# Designing a minibinder against a Bacillota N-acetyltransferase domain

The target is an N-acetyltransferase domain-containing protein from Bacillota.

Target sequence: MENERIFLRDSSFDDCGKFAEWETNPFVSTFFTIDDDRDYEEITREFIERSRDETKRQFTVCLKDTGEAIGRIYISNIDSHYDSLDITRIYIAKREYRGKGYGEEALRKIVKWAFEEMNAERVTLDHFTDNIKASSLYDKVGFVREGIMRHGGKKNGEYIDMCLRSMLRQEYFSNK

Starting binder: DDDDDDDDMSDEERERRMRIMAILIEEIRELLEEDSGGPIDDDEDEVLENMSYDELQELFQRLLEERRQRR

Folding the sequences together gives this model.
Amino acid sequence: MENERIFLRDSSFDDCGKFAEWETNPFVSTFFTIDDDRDYEEITREFIERSRDETKRQFTVCLKDTGEAIGRIYISNIDSHYDSLDITRIYIAKREYRGKGYGEEALRKIVKWAFEEMNAERVTLDHFTDNIKASSLYDKVGFVREGIMRHGGKKNGEYIDMCLRSMLRQEYFSNK
Amino acid sequence: DDDDDDDDMSDEERERRMRIMAILIEEIRELLEEDSGGPIDDDEDEVLENMSYDELQELFQRLLEERRQRR
Repeated sequence: MENERIFLRDSSFDDCGKFAEWETNPFVSTFFTIDDDRDYEEITREFIERSRDETKRQFTVCLKDTGEAIGRIYISNIDSHYDSLDITRIYIAKREYRGKGYGEEALRKIVKWAFEEMNAERVTLDHFTDNIKASSLYDKVGFVREGIMRHGGKKNGEYIDMCLRSMLRQEYFSNK
Repeated sequence: DDDDDDDDMSDEERERRMRIMAILIEEIRELLEEDSGGPIDDDEDEVLENMSYDELQELFQRLLEERRQRR
């Protein structure tokens, strides 16, 4: 049996300070459509609004042995008609935990949640086309490239091409 | 135990908390109006406007949990 090192919990209002600290740091924000001028109030307002929205879920990635919050997963576009959802943001926030497989563990846990608990048919995500680390990770976990969303992202007023990927329910259970 | 952080907060932090409270009040009002099918009355609104930061957070989280359970 693998030694599980992390768990996911629903994010709470108390996490907003952490989210603000992380998402205003270029270490995190560089590879996401997170504008450089975001602040605590904006991030907290978004958290509150997303918490109210039934099409969204917000998770905090925590170390199993200490409970320390080390990352975030934000799910959007939960659609009960098409049985689909989008992994809109997923990151490990702290430099000391990067490069050690925690991001892969977090991704595999949320994919399991999507297919086994939410009974999804289709799970999507996207990333900057030049994000080689993300591309390699998503390939490894089993996401299939669908194409380029031309100007599908925007950051600091500039439009960015995004690579769209997906995983289908049959693919998940065939490769479990 | 009284863990009120107001005495230890900077003016900037206090102002930020006040703005967050306004957001919470607005979102809670909307949740309550969706549940009741109409606007909340003046008495209910006065209760919201007089809640503390911690009370608003707890109410918001409770209302959200109740909505998730209804599904």

Every structure and binding outcome here comes from computation, not from experiment.

## Variant 1

With p.Ile23Trp and p.Leu24Ile in the binder's first helix, the design ranks about level with the parent sequence, which is kept. Ile23 lies against the target's Arg45 and Ile48, and Leu24 against its Phe13 and Ile48. Both replacements are hydrophobic, but the model cannot place this variant reliably, so their fit is unknown.

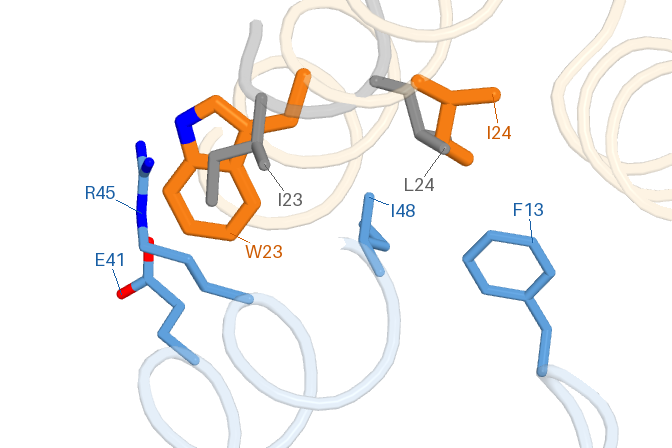
The binder's p.Ile23Trp and p.Leu24Ile near target Phe13, Arg45 and Ile48, with old side chains gray, new ones orange and target residues blue. Only one of the repeated predictions is pictured each time, with dashes for its possible hydrogen bonds; the description keeps to bonds found in a majority of the models.

## Variant 2

The change p.Glu34Ile, also in helix 1, leaves predicted binding essentially unchanged and is not adopted. Isoleucine cannot reproduce the glutamate's salt bridge to target Arg52. The new pose is uncertain, but the result suggests that this bridge is dispensable.

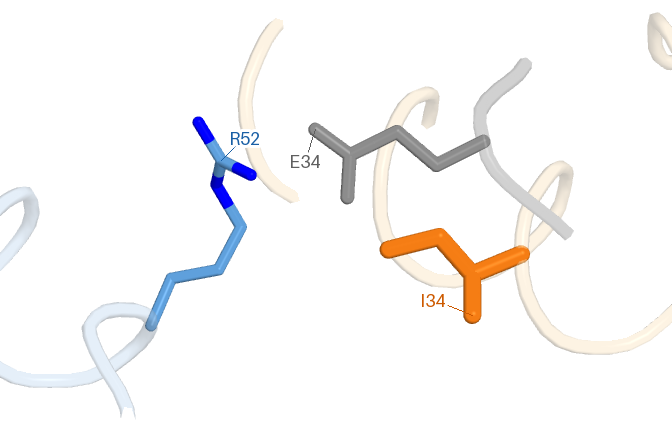
The change p.Glu34Ile beside target Arg52.

## Variant 3

Combining p.Leu24Tyr with p.Arg71Asp lowers the ranking, so the parent sequence stays. Tyrosine brings bulk and a hydroxyl to where leucine meets the target's Phe13 and Ile48. At the binder's C-terminus, aspartate replaces the salt-bridge partner of target Glu54 with a like charge. Either could be harmful, and no dependable pose is available to decide.

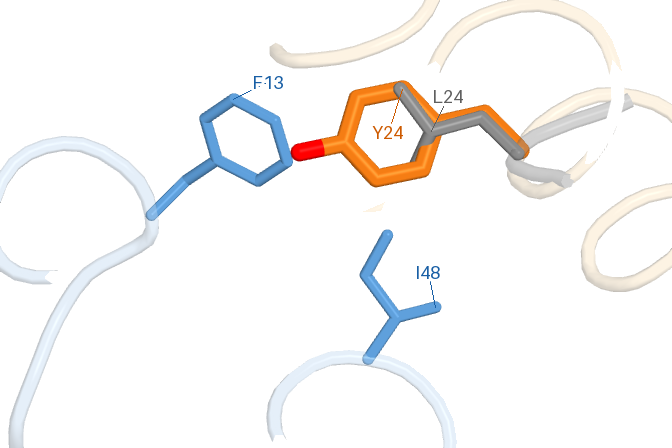
The change p.Leu24Tyr near target Phe13 and Ile48, overlaid on the parent's pose.

## Variant 4

The modelled interface is about as good with p.Arg16Lys, which is set aside. In helix 1, Arg16 rests on target Tyr40, whereas lysine keeps the charge but finds no consistent partner. The arginine's contact therefore seems to add little.

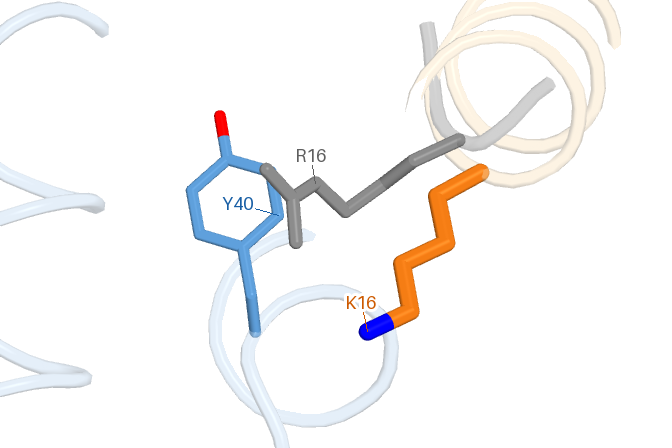
The change p.Arg16Lys beside target Tyr40.

## Variant 5

On its own, p.Arg71Leu makes no real difference to the ranking and is not retained. Leucine's placement is unresolved, but it cannot form arginine's salt bridge with target Glu54. The binder apparently does not need a positive side chain here.

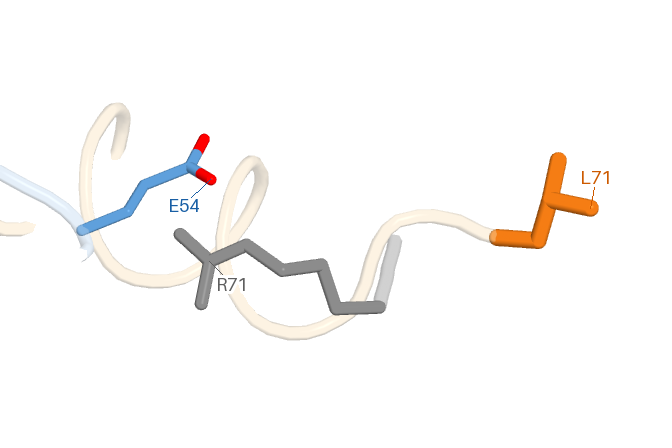
The change p.Arg71Leu near target Glu54, superimposed on the parent's pose.

## Variant 6

A binder carrying p.Gln57Met and p.Leu64Gln in helix 3 is predicted to bind more weakly, and both changes are dropped. In the parent sequence, Gln57 touches target Phe13, while Leu64 sits against target Ser51 and Arg52. A polar amide may serve that packing role less well than leucine, but the pose is unreliable and methionine could equally be responsible.

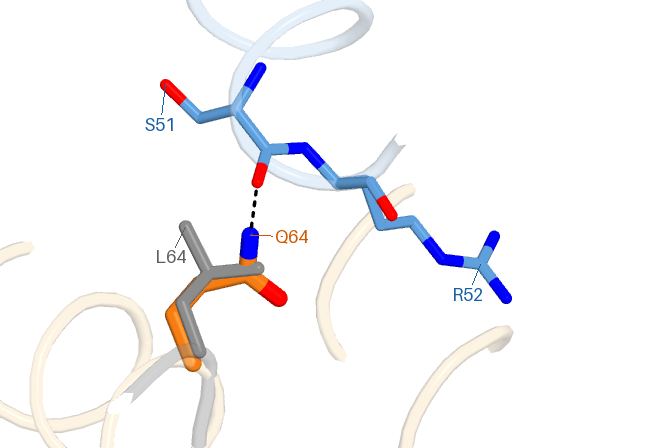
The change p.Leu64Gln near target Ser51 and Arg52.

## Variant 7

With p.Arg16Glu and p.Glu30Leu, the modelled interface improves, and this becomes the parent sequence. Glu16 retains contact with target Tyr40 and also reaches target Glu41, despite their like charges. Leu30, further along helix 1, gives up a salt bridge to target Arg52 but still lies against it. Elsewhere, the binder's Arg67 gains a hydrogen bond to that arginine's backbone.

An arginine has a hydrocarbon stem as well as a charged tip, so leucine is a plausible neighbour. Neither change is tested alone, however.

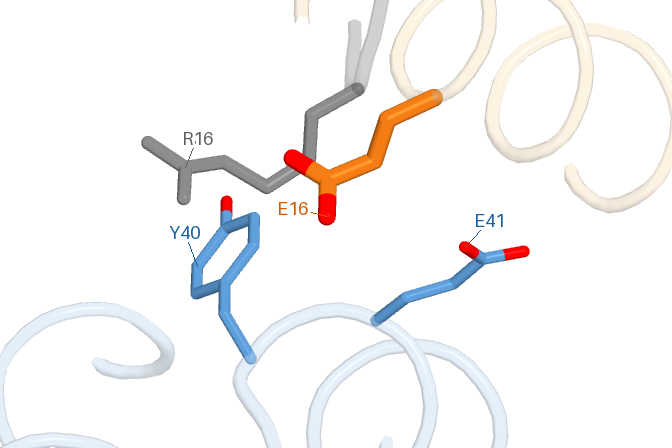
The change p.Arg16Glu beside target Tyr40 and Glu41.

## Variant 8

The pair p.Arg19Asp and p.Gln57Phe ranks far lower and is discarded. Arg19, in helix 1, forms a salt bridge with target Glu41, which aspartate would be expected to repel. Phenylalanine at binder position 57 may also crowd target Phe13. Both explanations are tentative, since the model finds no trustworthy arrangement.

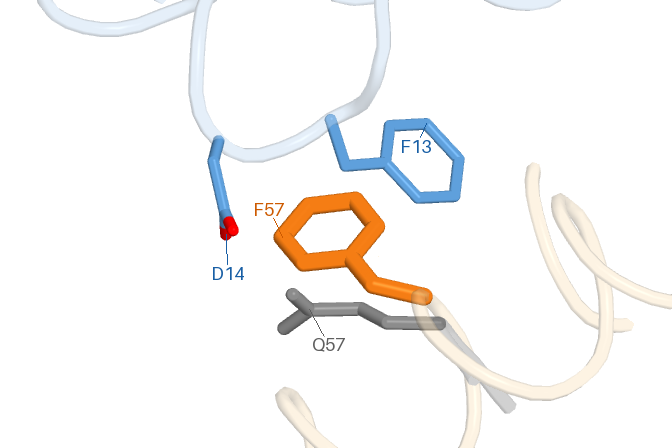
The change p.Gln57Phe near target Phe13 and Asp14.

## Variant 9

Introducing p.Gln61Ser and p.Arg67Glu into helix 3 makes binding less likely, by the model, so the parent sequence stands. Gln61 contacts the target's Ser12 and Phe13 and hydrogen-bonds to the Phe13 backbone; the shorter serine only grazes Phe13. Glu67 loses arginine's contacts with target Arg52 and turns a salt bridge with target Glu54 into a like-charge encounter.

Both losses could matter. New contacts elsewhere, including a hydrogen bond from binder Tyr53 to target Tyr40, apparently do not compensate.

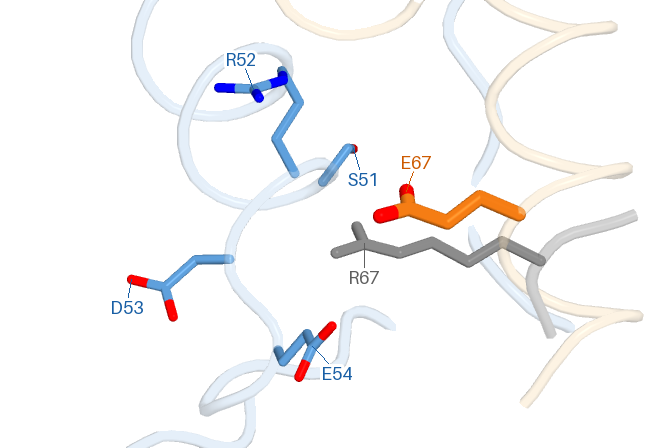
The change p.Arg67Glu near target Ser51, Arg52, Asp53 and Glu54.

## Variant 10

The single change p.Glu27Asn is predicted to bind far more tightly and is carried forward. In helix 1, Glu27 forms a salt bridge with target Arg52, but also lies against the target's Ile48 and Glu49. Asn27 keeps the Ile48 contact, no longer touches Glu49, and both packs against and hydrogen-bonds to Arg52.

A shorter, neutral amide probably suits this mixed surface because it engages the arginine without bringing negative charge beside a glutamate. A salt bridge is not automatically the best contact available.

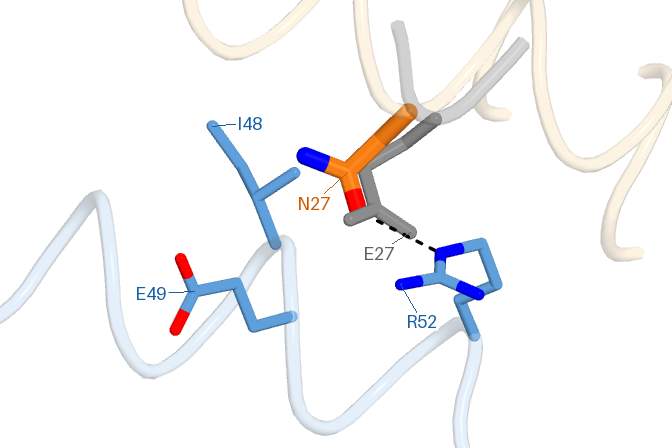
The change p.Glu27Asn among target Ile48, Glu49 and Arg52.

## Variant 11

Together, p.Gln57Gly and p.Arg71Gln rank higher and give the new parent sequence. Gly57 keeps only a faint contact with target Phe13, and Gln71 hydrogen-bonds to target Glu54 in place of a salt bridge. Binder Tyr53 gains a hydrogen bond to target Tyr40. Meanwhile, binder Glu34 loses its bridge to target Arg52, and binder Arg68 approaches the similarly charged target Arg57.

These mixed contacts do not clearly explain the gain. Extra room near Phe13 would fit the lower rankings with methionine and phenylalanine at binder position 57, but all three results involve a second change.

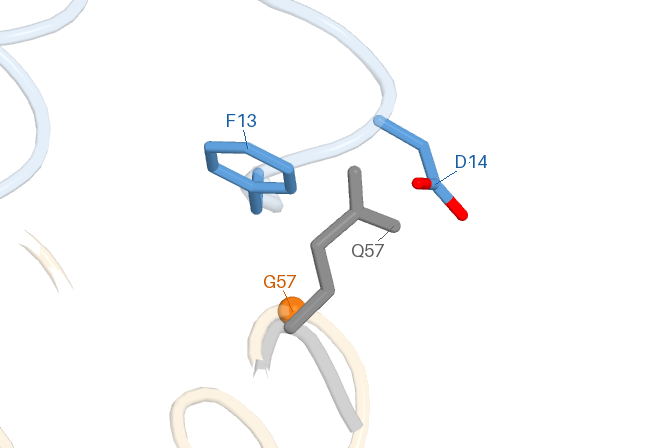
The change p.Gln57Gly near target Phe13 and Asp14.

## Variant 12

Predicted binding hardly moves with p.Ile23Ala, and isoleucine is retained. Alanine only brushes the target's Arg45 and Ile48, against which isoleucine packs. Side-chain bulk here seems to contribute little.

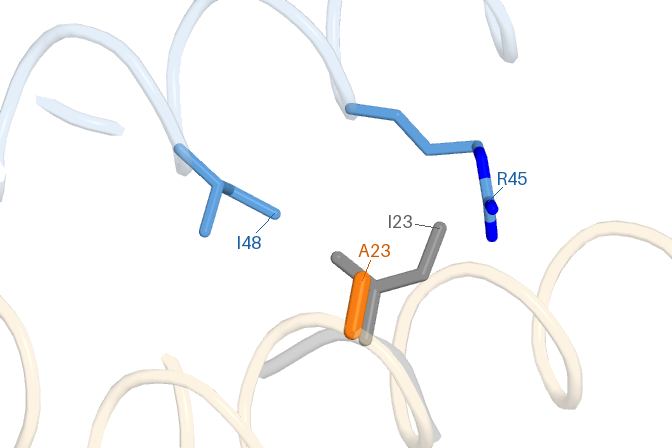
The change p.Ile23Ala beside target Arg45 and Ile48.

## Variant 13

With p.Ile23Val and p.Gln61Asn, the design is more likely to bind, by the model, and both changes enter the parent sequence. Val23 preserves the packing on target Arg45 and Ile48. Asn61 keeps glutamine's contacts with target Ser12 and Phe13, including the backbone hydrogen bond, and adds a hydrogen bond to target Asp14. Elsewhere, binder Arg67 stops packing against target Glu54, and binder Arg68 is no longer close to target Arg57.

The added hydrogen bond is a plausible source of the gain, though the effect of valine cannot be separated out.

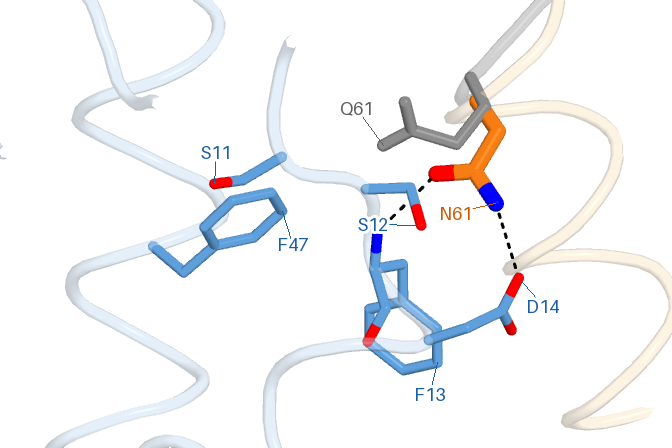
The change p.Gln61Asn near target Ser12, Phe13 and Asp14.

## Variant 14

The modelled interface deteriorates sharply with p.Ile20Thr and p.Phe60Pro, and neither is kept. From helix 1, Ile20 contacts the target's Phe13, Tyr40, Glu41 and Thr44; threonine is smaller and more polar. Phe60 covers target Ile48 and Ser51, and proline both removes its ring and risks distorting helix 3. With no credible pose, the loss cannot be assigned to either change.

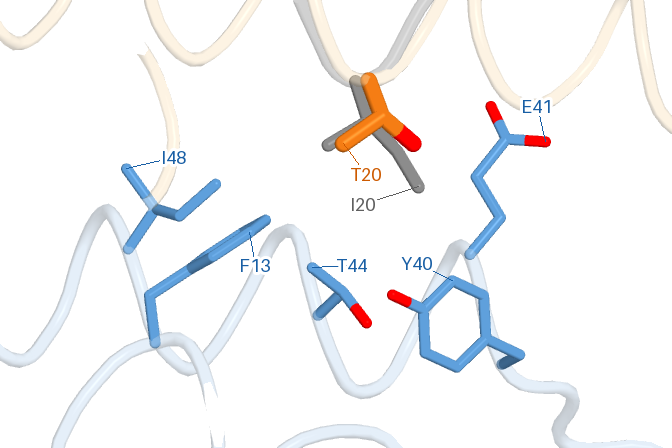
The change p.Ile20Thr near target Phe13, Tyr40, Glu41 and Thr44, laid onto the parent's pose.

## Variant 15

The change p.Leu64Val ranks about the same, so leucine stays. Valine still rests on target Ser51, suggesting that a smaller hydrophobic group suffices. Binder Arg67 loses a hydrogen bond to the Ser51 backbone, and binder Arg68 again meets target Arg57, with little net effect.

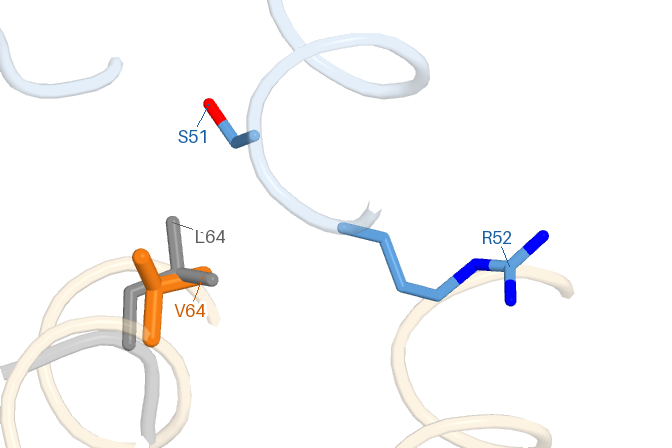
The change p.Leu64Val beside target Ser51 and Arg52.

## The final design

Variant 13 is the best overall, ranking far above the start with a confidently predicted interface. It carries p.Arg16Glu, p.Ile23Val, p.Glu27Asn, p.Glu30Leu, p.Gln57Gly, p.Gln61Asn and p.Arg71Gln.

Final sequence: DDDDDDDDMSDEEREERMRIMAVLIENIRLLLEEDSGGPIDDDEDEVLENMSYDELGELFNRLLEERRQRQ

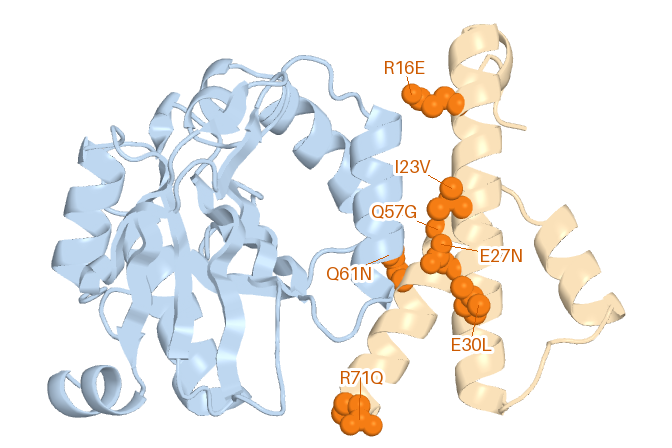
The final complex, with the target pale blue, the binder pale orange and side chains that differ from the start as orange spheres.

## What this target wants

The predictions favor hydrophobic cover for the target's Phe13 and Ile48, supplied by the binder's Ile20, Leu24, Tyr53 and Phe60. Binder positions 23 and 64 tolerate smaller hydrophobic side chains.

The clearest preference is for neutral asparagine over glutamate at binder position 27, hydrogen-bonding to target Arg52, which the binder's Leu30 and Leu31 also contact. Evidence from paired changes supports asparagine at binder position 61, facing target Asp14 and the Phe13 backbone, and glycine at 57. It also supports keeping the binder's Arg19 and Arg67 opposite target Glu41 and Glu54, whereas the salt bridges from binder positions 30, 34 and 71 appear expendable.

The model disfavors designs with acidic residues at binder positions 19, 67 or 71, large hydrophobic groups at 57, serine at 61, more polar replacements at 20, 24 or 64, or proline at 60. Each of these appears only alongside another change, so they are cautions rather than established rules.